# Side-chain changes in a nanobody against a bacterial cupin

Target, a bacterial cupin type-1 domain-containing protein: MSRAADANNQSLADSLIPLSAPFEDARGSIQTLVDGGIQSVQVITSKAGSIRANHYHRSDSHYMYVVKGTMKYFHRPTGDTSVPKWLMVKEGQMVFTPPLVEHAVEFLEDSVFINITGKPRDQGSYEDDLVRVELYKPAGKSS

Starting nanobody (VHH): DVQLQASGGGSVQAGGSLRLSCVASQNISTFFQLGWYRQVPGSQRERVALIVASYIMYAGSVEGRFTISRDNAKNSIYLQMNNLKPEDSAVYYCRAFGFSEYWGQGTQVTVSS

Predicted structure:
Amino acid sequence: MSRAADANNQSLADSLIPLSAPFEDARGSIQTLVDGGIQSVQVITSKAGSIRANHYHRSDSHYMYVVKGTMKYFHRPTGDTSVPKWLMVKEGQMVFTPPLVEHAVEFLEDSVFINITGKPRDQGSYEDDLVRVELYKPAGKSS
Amino acid sequence: DVQLQASGGGSVQAGGSLRLSCVASQNISTFFQLGWYRQVPGSQRERVALIVASYIMYAGSVEGRFTISRDNAKNSIYLQMNNLKPEDSAVYYCRAFGFSEYWGQGTQVTVSS
Repeated sequence: MSRAADANNQSLADSLIPLSAPFEDARGSIQTLVDGGIQSVQVITSKAGSIRANHYHRSDSHYMYVVKGTMKYFHRPTGDTSVPKWLMVKEGQMVFTPPLVEHAVEFLEDSVFINITGKPRDQGSYEDDLVRVELYKPAGKSS
Repeated sequence: DVQLQASGGGSVQAGGSLRLSCVASQNISTFFQLGWYRQVPGSQRERVALIVASYIMYAGSVEGRFTISRDNAKNSIYLQMNNLKPEDSAVYYCRAFGFSEYWGQGTQVTVSS
């Protein structure tokens, strides 16, 4: 309760992680994303116009790093009925979703992102932790 | 597991300054929240200063006097405390929050009149 409430109260601005500058040399660059606490890593592709999430997690959290494309990330603390806040997450950017935060993602172009989670993604654990909501529904689309 | 080591506390007269440091055992740049909390015996631990993603927040009682900062290269967060008052006396704890919650062991700040 208090930890989740702290996370919700502290998400007043945006959820964009201020990544450190990558290490660069003549061969290219190295970007550190997350150091430790990782239980699962997924590479996810999504077609332009598709929508993912529309849910919150009771205890899990995740980082989403955009490798290619652009996603519109909607978020709102659970229990809040106001219009959700949103931000654009572009290539090279990362966002974090804490527990008890409703979120949805609309992909503005064909996209590839890395999803990094703090809890296991086996079917039983995932379904027990997930609460589906309709945070975002684009105008004129049927679900 | 991330370990946080808090230091820099001590005794100071009212109006003085102290700088708290908290060194993490791992890279801090990707934590969602980094911050300082304080606790007086018999009370709940209260929020003092936070970095939430790219946004900084202060408790009203310390705004303008305290500055939170971080140095990713040193895996450290800091709390510069100026114009200290007796009511700032407490044990100060650093916190890092992401996939898990981590707390430092605390450092005592005592401000005498």

The site combines target strands, which carry Y63, M94, F96, I116 and T117, with loop residues around A13–S20, L33–I38 and P98. All three of the binder's CDRs reach it. Numbering runs sequentially along each chain and follows no antibody scheme.

All structures and binding outcomes here are computed, and none is measured in the lab. Each round changes the template, meaning the best design so far.

## Round 1: L50S

The binder's L50, in CDR2, has no lasting contact with the target. With serine there, the predicted association is on par with the template, which stays. S50 makes no lasting contact either, so the position seems to contribute little.

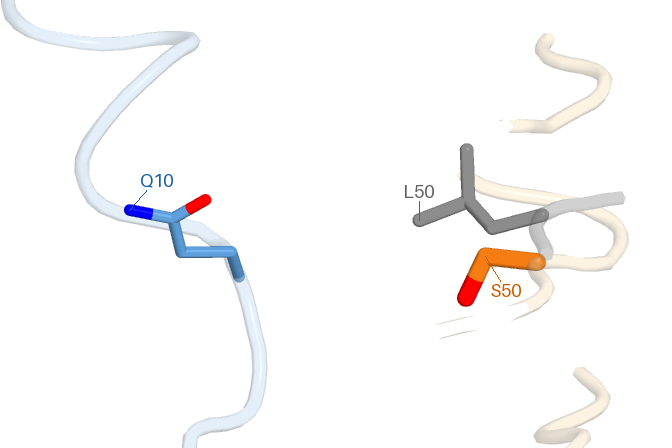
L50S near target Q10, with the old side chain gray, the new one orange and target residues blue. The close-ups each come from a single predicted structure, whose polar contacts are dashed; the text follows the consensus of the predictions, so the two can differ.

## Round 2: S54P/F99R

The binder's S54 (CDR2) grazes target L16 and P18, while its F99 (CDR3) nestles among target G37, I38, S61, Y63, F96 and I116–G118. The variant is predicted to underperform the template and is dropped. It has no reliable placement. A charge in a largely nonpolar pocket is a plausible cause, but proline may also distort CDR2.

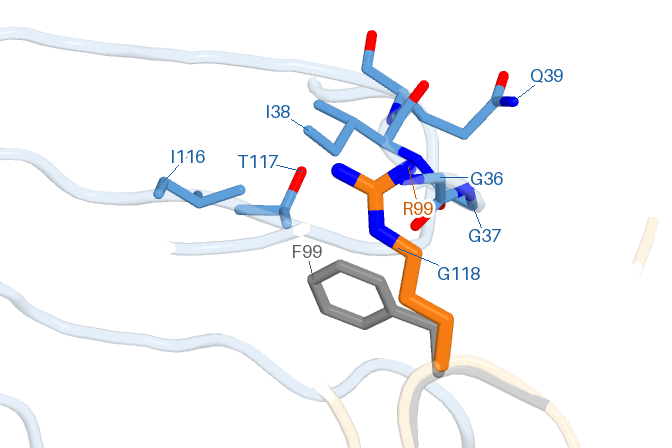
F99R, laid onto the earlier pose, with target G36–Q39 and I116–G118.

## Round 3: T30Y

In the binder's CDR1, T30 touches target M94 and hydrogen-bonds to the target's L33 backbone, while its own backbone bonds to target Y63. Predicted binding moves upward, and T30Y enters the template.

Y30 lies against target L33, V34, D35 and Y63, keeps the backbone bond and adds one to the target's G36 backbone. The pose shifts, so binder Q33 now bonds to target N9 and binder R47 meets target N8. The ring probably helps by covering loop surface that threonine cannot reach.

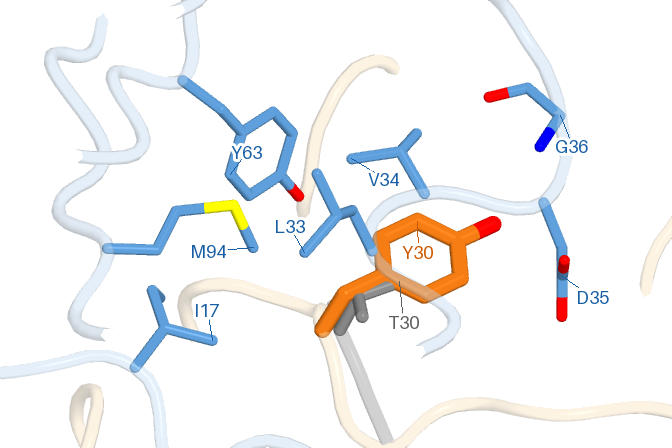
T30Y with target L33–G36, Y63 and M94.

## Round 4: Y55S/F99Y

The binder's Y55 (CDR2) only brushes target S15, and its F99 fills the pocket beside target Y63 and F96. Modelled binding is much worsened, so the template stays. The variant finds no dependable pose. F99 has more contact to lose, but this pair alone cannot assign the blame.

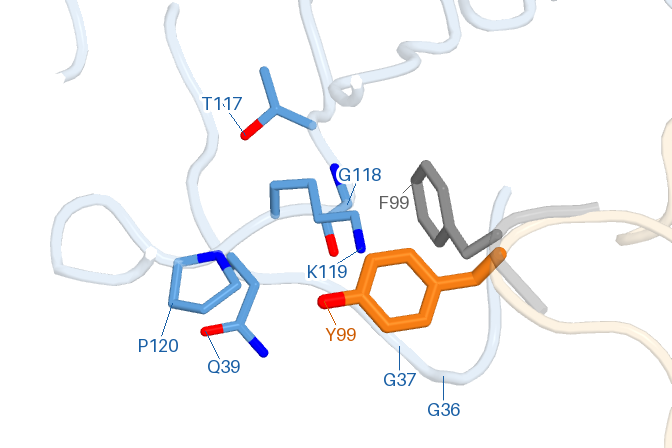
F99Y, laid onto the earlier pose, with target G36, G37, Q39 and T117–P120.

## Round 5: F99Y

Here the binder's pocket-filling F99 gains a hydroxyl and nothing else changes. Relative to the template, the variant is expected to bind far worse, and it is discarded. Again the pose is uncertain, so F99Y suffices to explain the previous loss. The pocket probably lacks room or a hydrogen-bond partner for the hydroxyl.

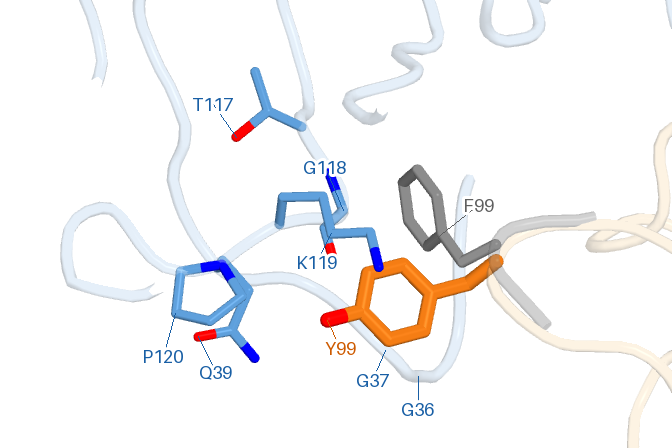
F99Y alone, laid onto the earlier pose, with target G37, T117, G118 and their neighbors.

## Round 6: A53G/R95N

The binder's A53 (CDR2) rests on target S15 and I17. Its R95 (CDR3) forms a salt bridge with target D6 and a hydrogen bond to target N9. The variant's predicted hold is much weaker than the template's, and neither change is kept. No trustworthy pose emerges. Losing the methyl, the charge or both could be responsible.

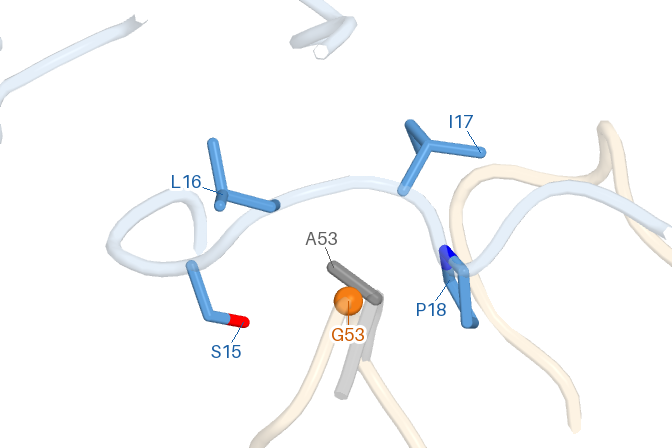
A53G, laid onto the earlier pose, with target S15–P18.

## Round 7: Y30L

The binder's Y30 covers target L33–D35 and Y63 and bonds to the target's G36 backbone. With leucine, the computed association is strongly disfavored, so tyrosine stays. The variant cannot be placed with confidence. Nonpolar bulk seems insufficient here, as leucine lacks tyrosine's flat ring, reach and hydroxyl.

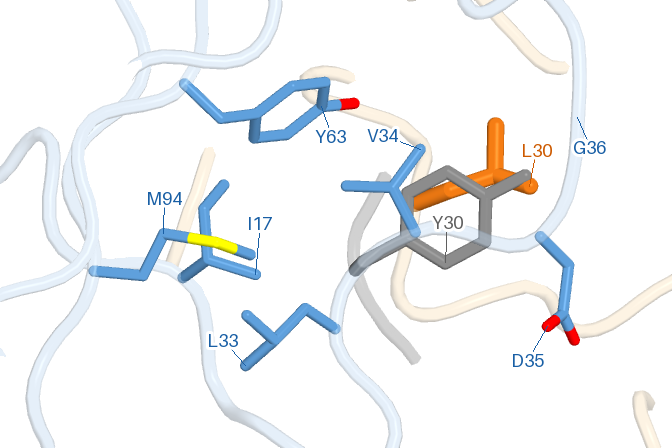
Y30L with target L33–G36, Y63 and M94.

## Round 8: F32L/Q33D

In the binder's CDR1, F32 leans on target A13, F96 and P98, and Q33 bonds to target N9. The pair is predicted to fall far short of the template and is set aside. Its pose is unresolved. Leucine gives up an aromatic face, while aspartate shortens a bonding side chain and adds charge, and either could matter.

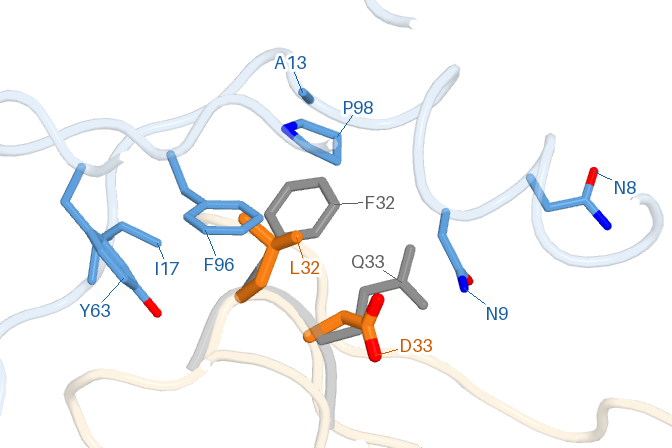
F32L/Q33D, laid onto the earlier pose, with target N8, N9, A13, F96 and P98.

## Round 9: F32A/S54W

The binder's F32 sits against target A13, F96 and P98, and its S54 makes backbone-mediated hydrogen bonds with target S15 and L16. Predicted binding drops steeply, leaving the template unchanged. There is no credible pose. Alanine may leave a gap, or tryptophan may crowd the target loop.

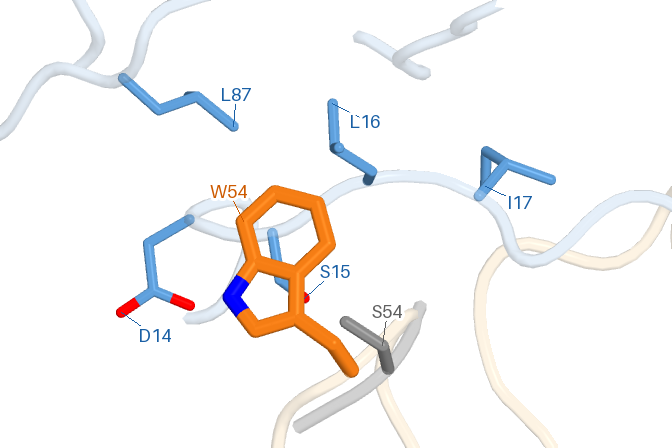
S54W, laid onto the earlier pose, with target D14–I17 and L87.

## Round 10: M57Y

The binder's M57, in CDR2, touches target L12. Modelled binding is improved, and M57Y joins the template. Y57 has no persistent contact with the target, so the contacts do not explain the gain.

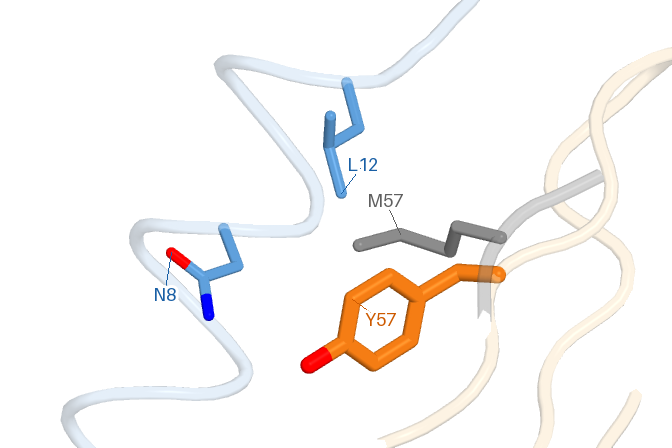
M57Y with target N8 and L12.

## Round 11: Y30S/F99W

The binder's Y30 lies along target V34–G36 and Y63, and its F99 occupies the neighboring pocket. Compared with the template, the variant is expected to bind far worse and is not kept. It settles into no clear pose. Serine removes a ring and tryptophan may overfill the pocket, but their effects cannot be separated here.

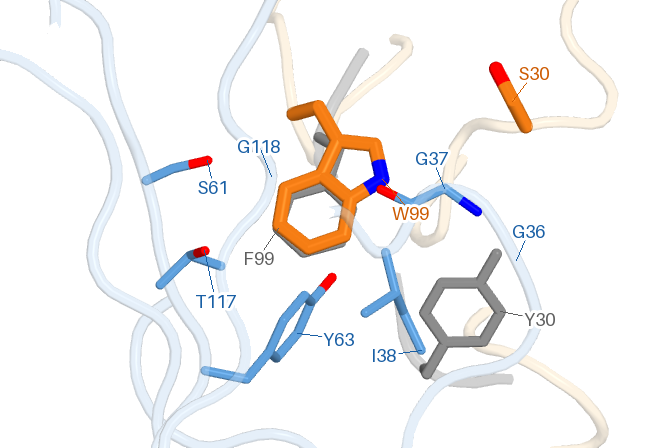
Y30S/F99W with target G36–I38, S61, Y63, T117 and G118.

## Round 12: F32Y/Y55V

The binder's F32 contacts target F96 and P98, and its Y55 now lies over target L12–D14. The predicted interaction is stronger than the template's, and both changes are carried forward.

Y32 retains F96 and P98, while V55 touches only D14. Binder S29 loses its hydrogen bond to target S20, and binder S54 loses its bonds to target D14 and L16. These contacts do not account for the gain, and neither change can claim it alone. Position 32 does appear to tolerate a hydroxyl on its ring.

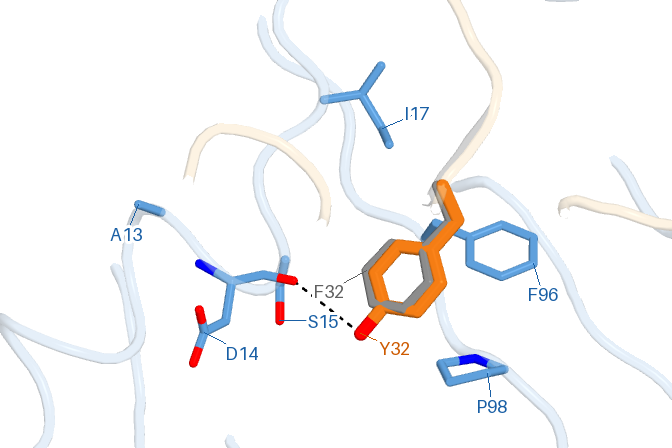
F32Y with target A13–S15, I17, F96 and P98.

## Round 13: S29G

The binder's S29, in CDR1, skims target I17, P18 and S20. With glycine, the computed association matches the template, so S29 remains. G29 lightly touches the same stretch plus target L19, and binder N27 gains a hydrogen bond to target S20. The serine side chain seems dispensable.

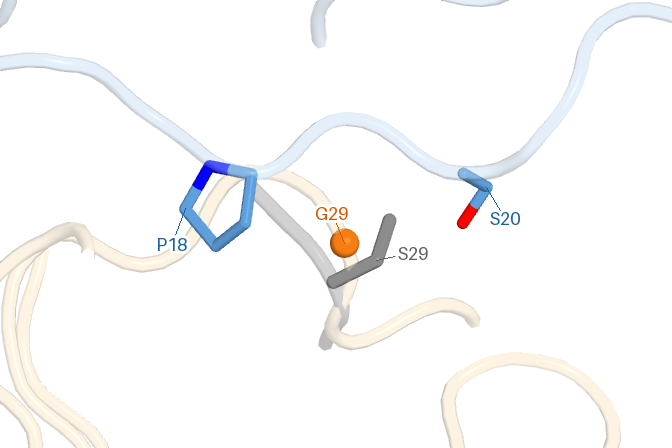
S29G with target P18 and S20.

## Round 14: F31R/Y57F

The binder's F31 (CDR1) makes slight contact with target I17 and Y63, as its Y57 does with target D14. The variant is predicted to underperform the template badly and is dropped. No reliable pose is found. Such light contacts explain little, though F31 might support the shape of CDR1 in a way arginine cannot.

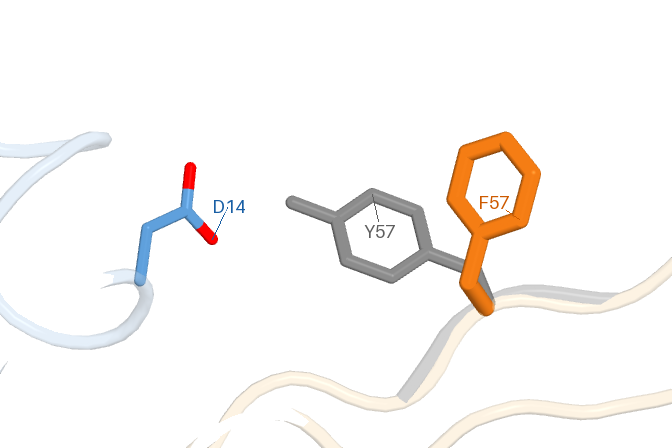
Y57F, laid onto the earlier pose, with target D14.

## Round 15: G98M

The binder's G98, in CDR3, just reaches target S61, Y63 and F96. Predicted binding moves downward, so glycine stays.

M98 adds only glancing contact with target V34 and G36. Binder S29, Q33 and F97 gain contacts with target S20, A7 and F96 respectively, but binder Y30 no longer rests against target Y63. The added bulk may disturb the seating of that ring.

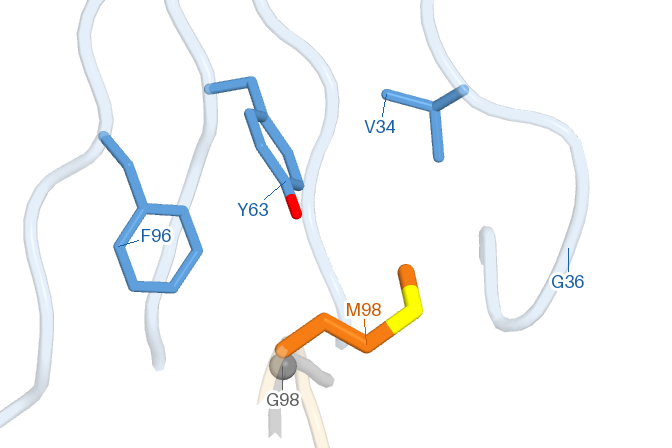
G98M with target V34, G36, Y63 and F96.

## Round 16: S29G/A53Y

The binder's S29 skims target I17, P18 and S20, and its A53 touches target S15. Modelled binding is improved, and both changes enter the template.

Y53 spreads across target D14–I17 and hydrogen-bonds to the target's F96 backbone, bridging loop and strand. G29 keeps its light touch, binder N27 and N72 engage target S20, and binder F99 adds target V34. Since S29G alone is neutral on the same template, A53Y probably supplies the gain.

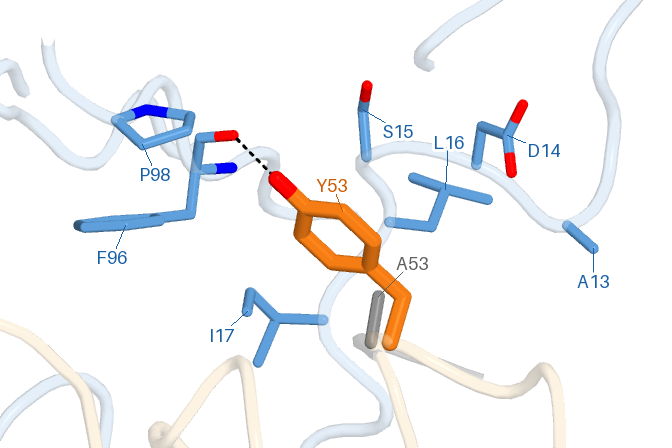
A53Y with target A13–I17, F96 and P98.

## Round 17: Y30S

The binder's Y30 lies against target V34, D35 and Y63, with a backbone bond to Y63. Relative to the template, serine is expected to bind far worse, and tyrosine is retained.

S30 keeps V34, Y63 and the backbone bond but loses D35, and binder N27 also loses its hydrogen bond to target D35. The ring probably helps hold CDR1 against this loop.

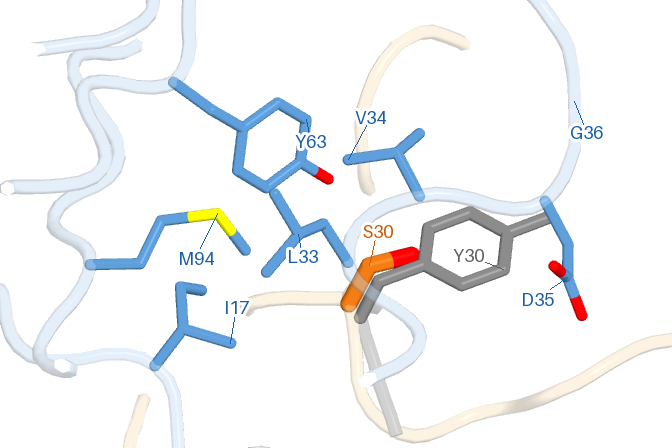
Y30S with target L33–G36, Y63 and M94.

## Round 18: Y53L

The binder's Y53 covers target D14–I17 and bonds to the target's F96 backbone. With leucine, the predicted hold is much weaker, and the template stands.

L53 touches only target S15 and I17, and a new contact between binder F99 and target S61 does not compensate. Like alanine, leucine cannot make the side-chain hydrogen bond, which suggests that tyrosine's length and hydroxyl both count.

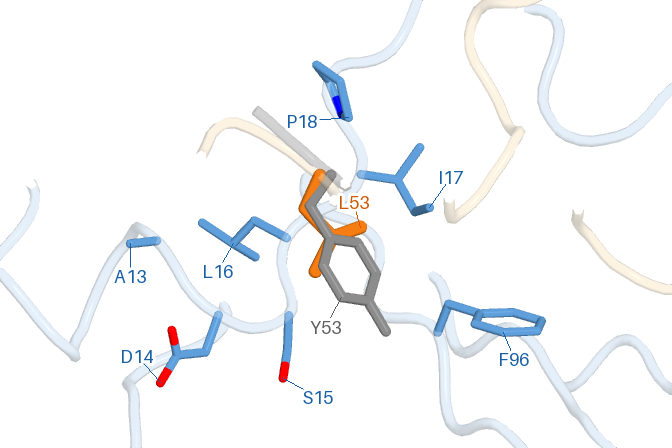
Y53L with target A13–P18 and F96.

## The resulting design

The best design comes from round 16 and carries S29G/T30Y/F32Y/A53Y/Y55V/M57Y. It is predicted to bind far better than the start, with a confidently modelled interface.

Final sequence: DVQLQASGGGSVQAGGSLRLSCVASQNIGYFYQLGWYRQVPGSQRERVALIVYSVIYYAGSVEGRFTISRDNAKNSIYLQMNNLKPEDSAVYYCRAFGFSEYWGQGTQVTVSS

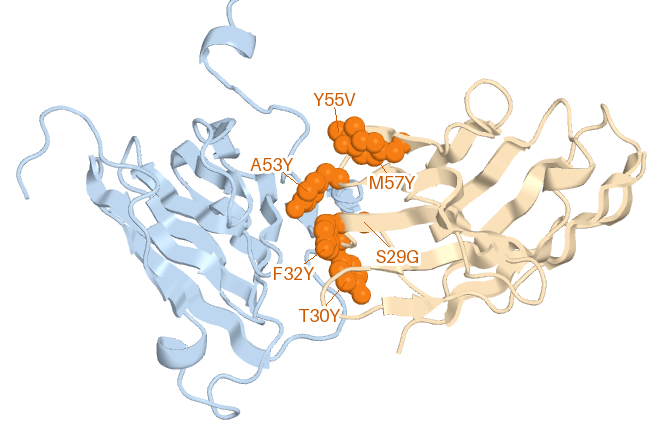
The final complex, with the target pale blue, the binder pale orange and side chains that differ from the start as orange spheres.

## What this target wants

The predictions favor aromatic side chains in all three CDRs. Binder position 99 suits phenylalanine, in the pocket lined by target I38, Y63, F96 and I116–G118. Position 30 suits tyrosine against target V34, D35 and Y63. Position 53 also suits tyrosine, which covers target D14–I17 and bonds to the target's F96 backbone. A ring at position 32 meets target F96 and P98, although that position is never tested alone.

Polar contacts support the edge: binder N27 bonds to target S20 and D35, and framework N72 to the target's P18 backbone. Binder positions 29 and 50 appear tolerant, while the benefit of Y57 remains unexplained.

The predictions disfavor leucine or serine at binder position 30, leucine at 53, methionine at 98 and even an added hydroxyl at 99. Arginine and tryptophan at 99 lose only alongside other changes, so the evidence against them is less direct.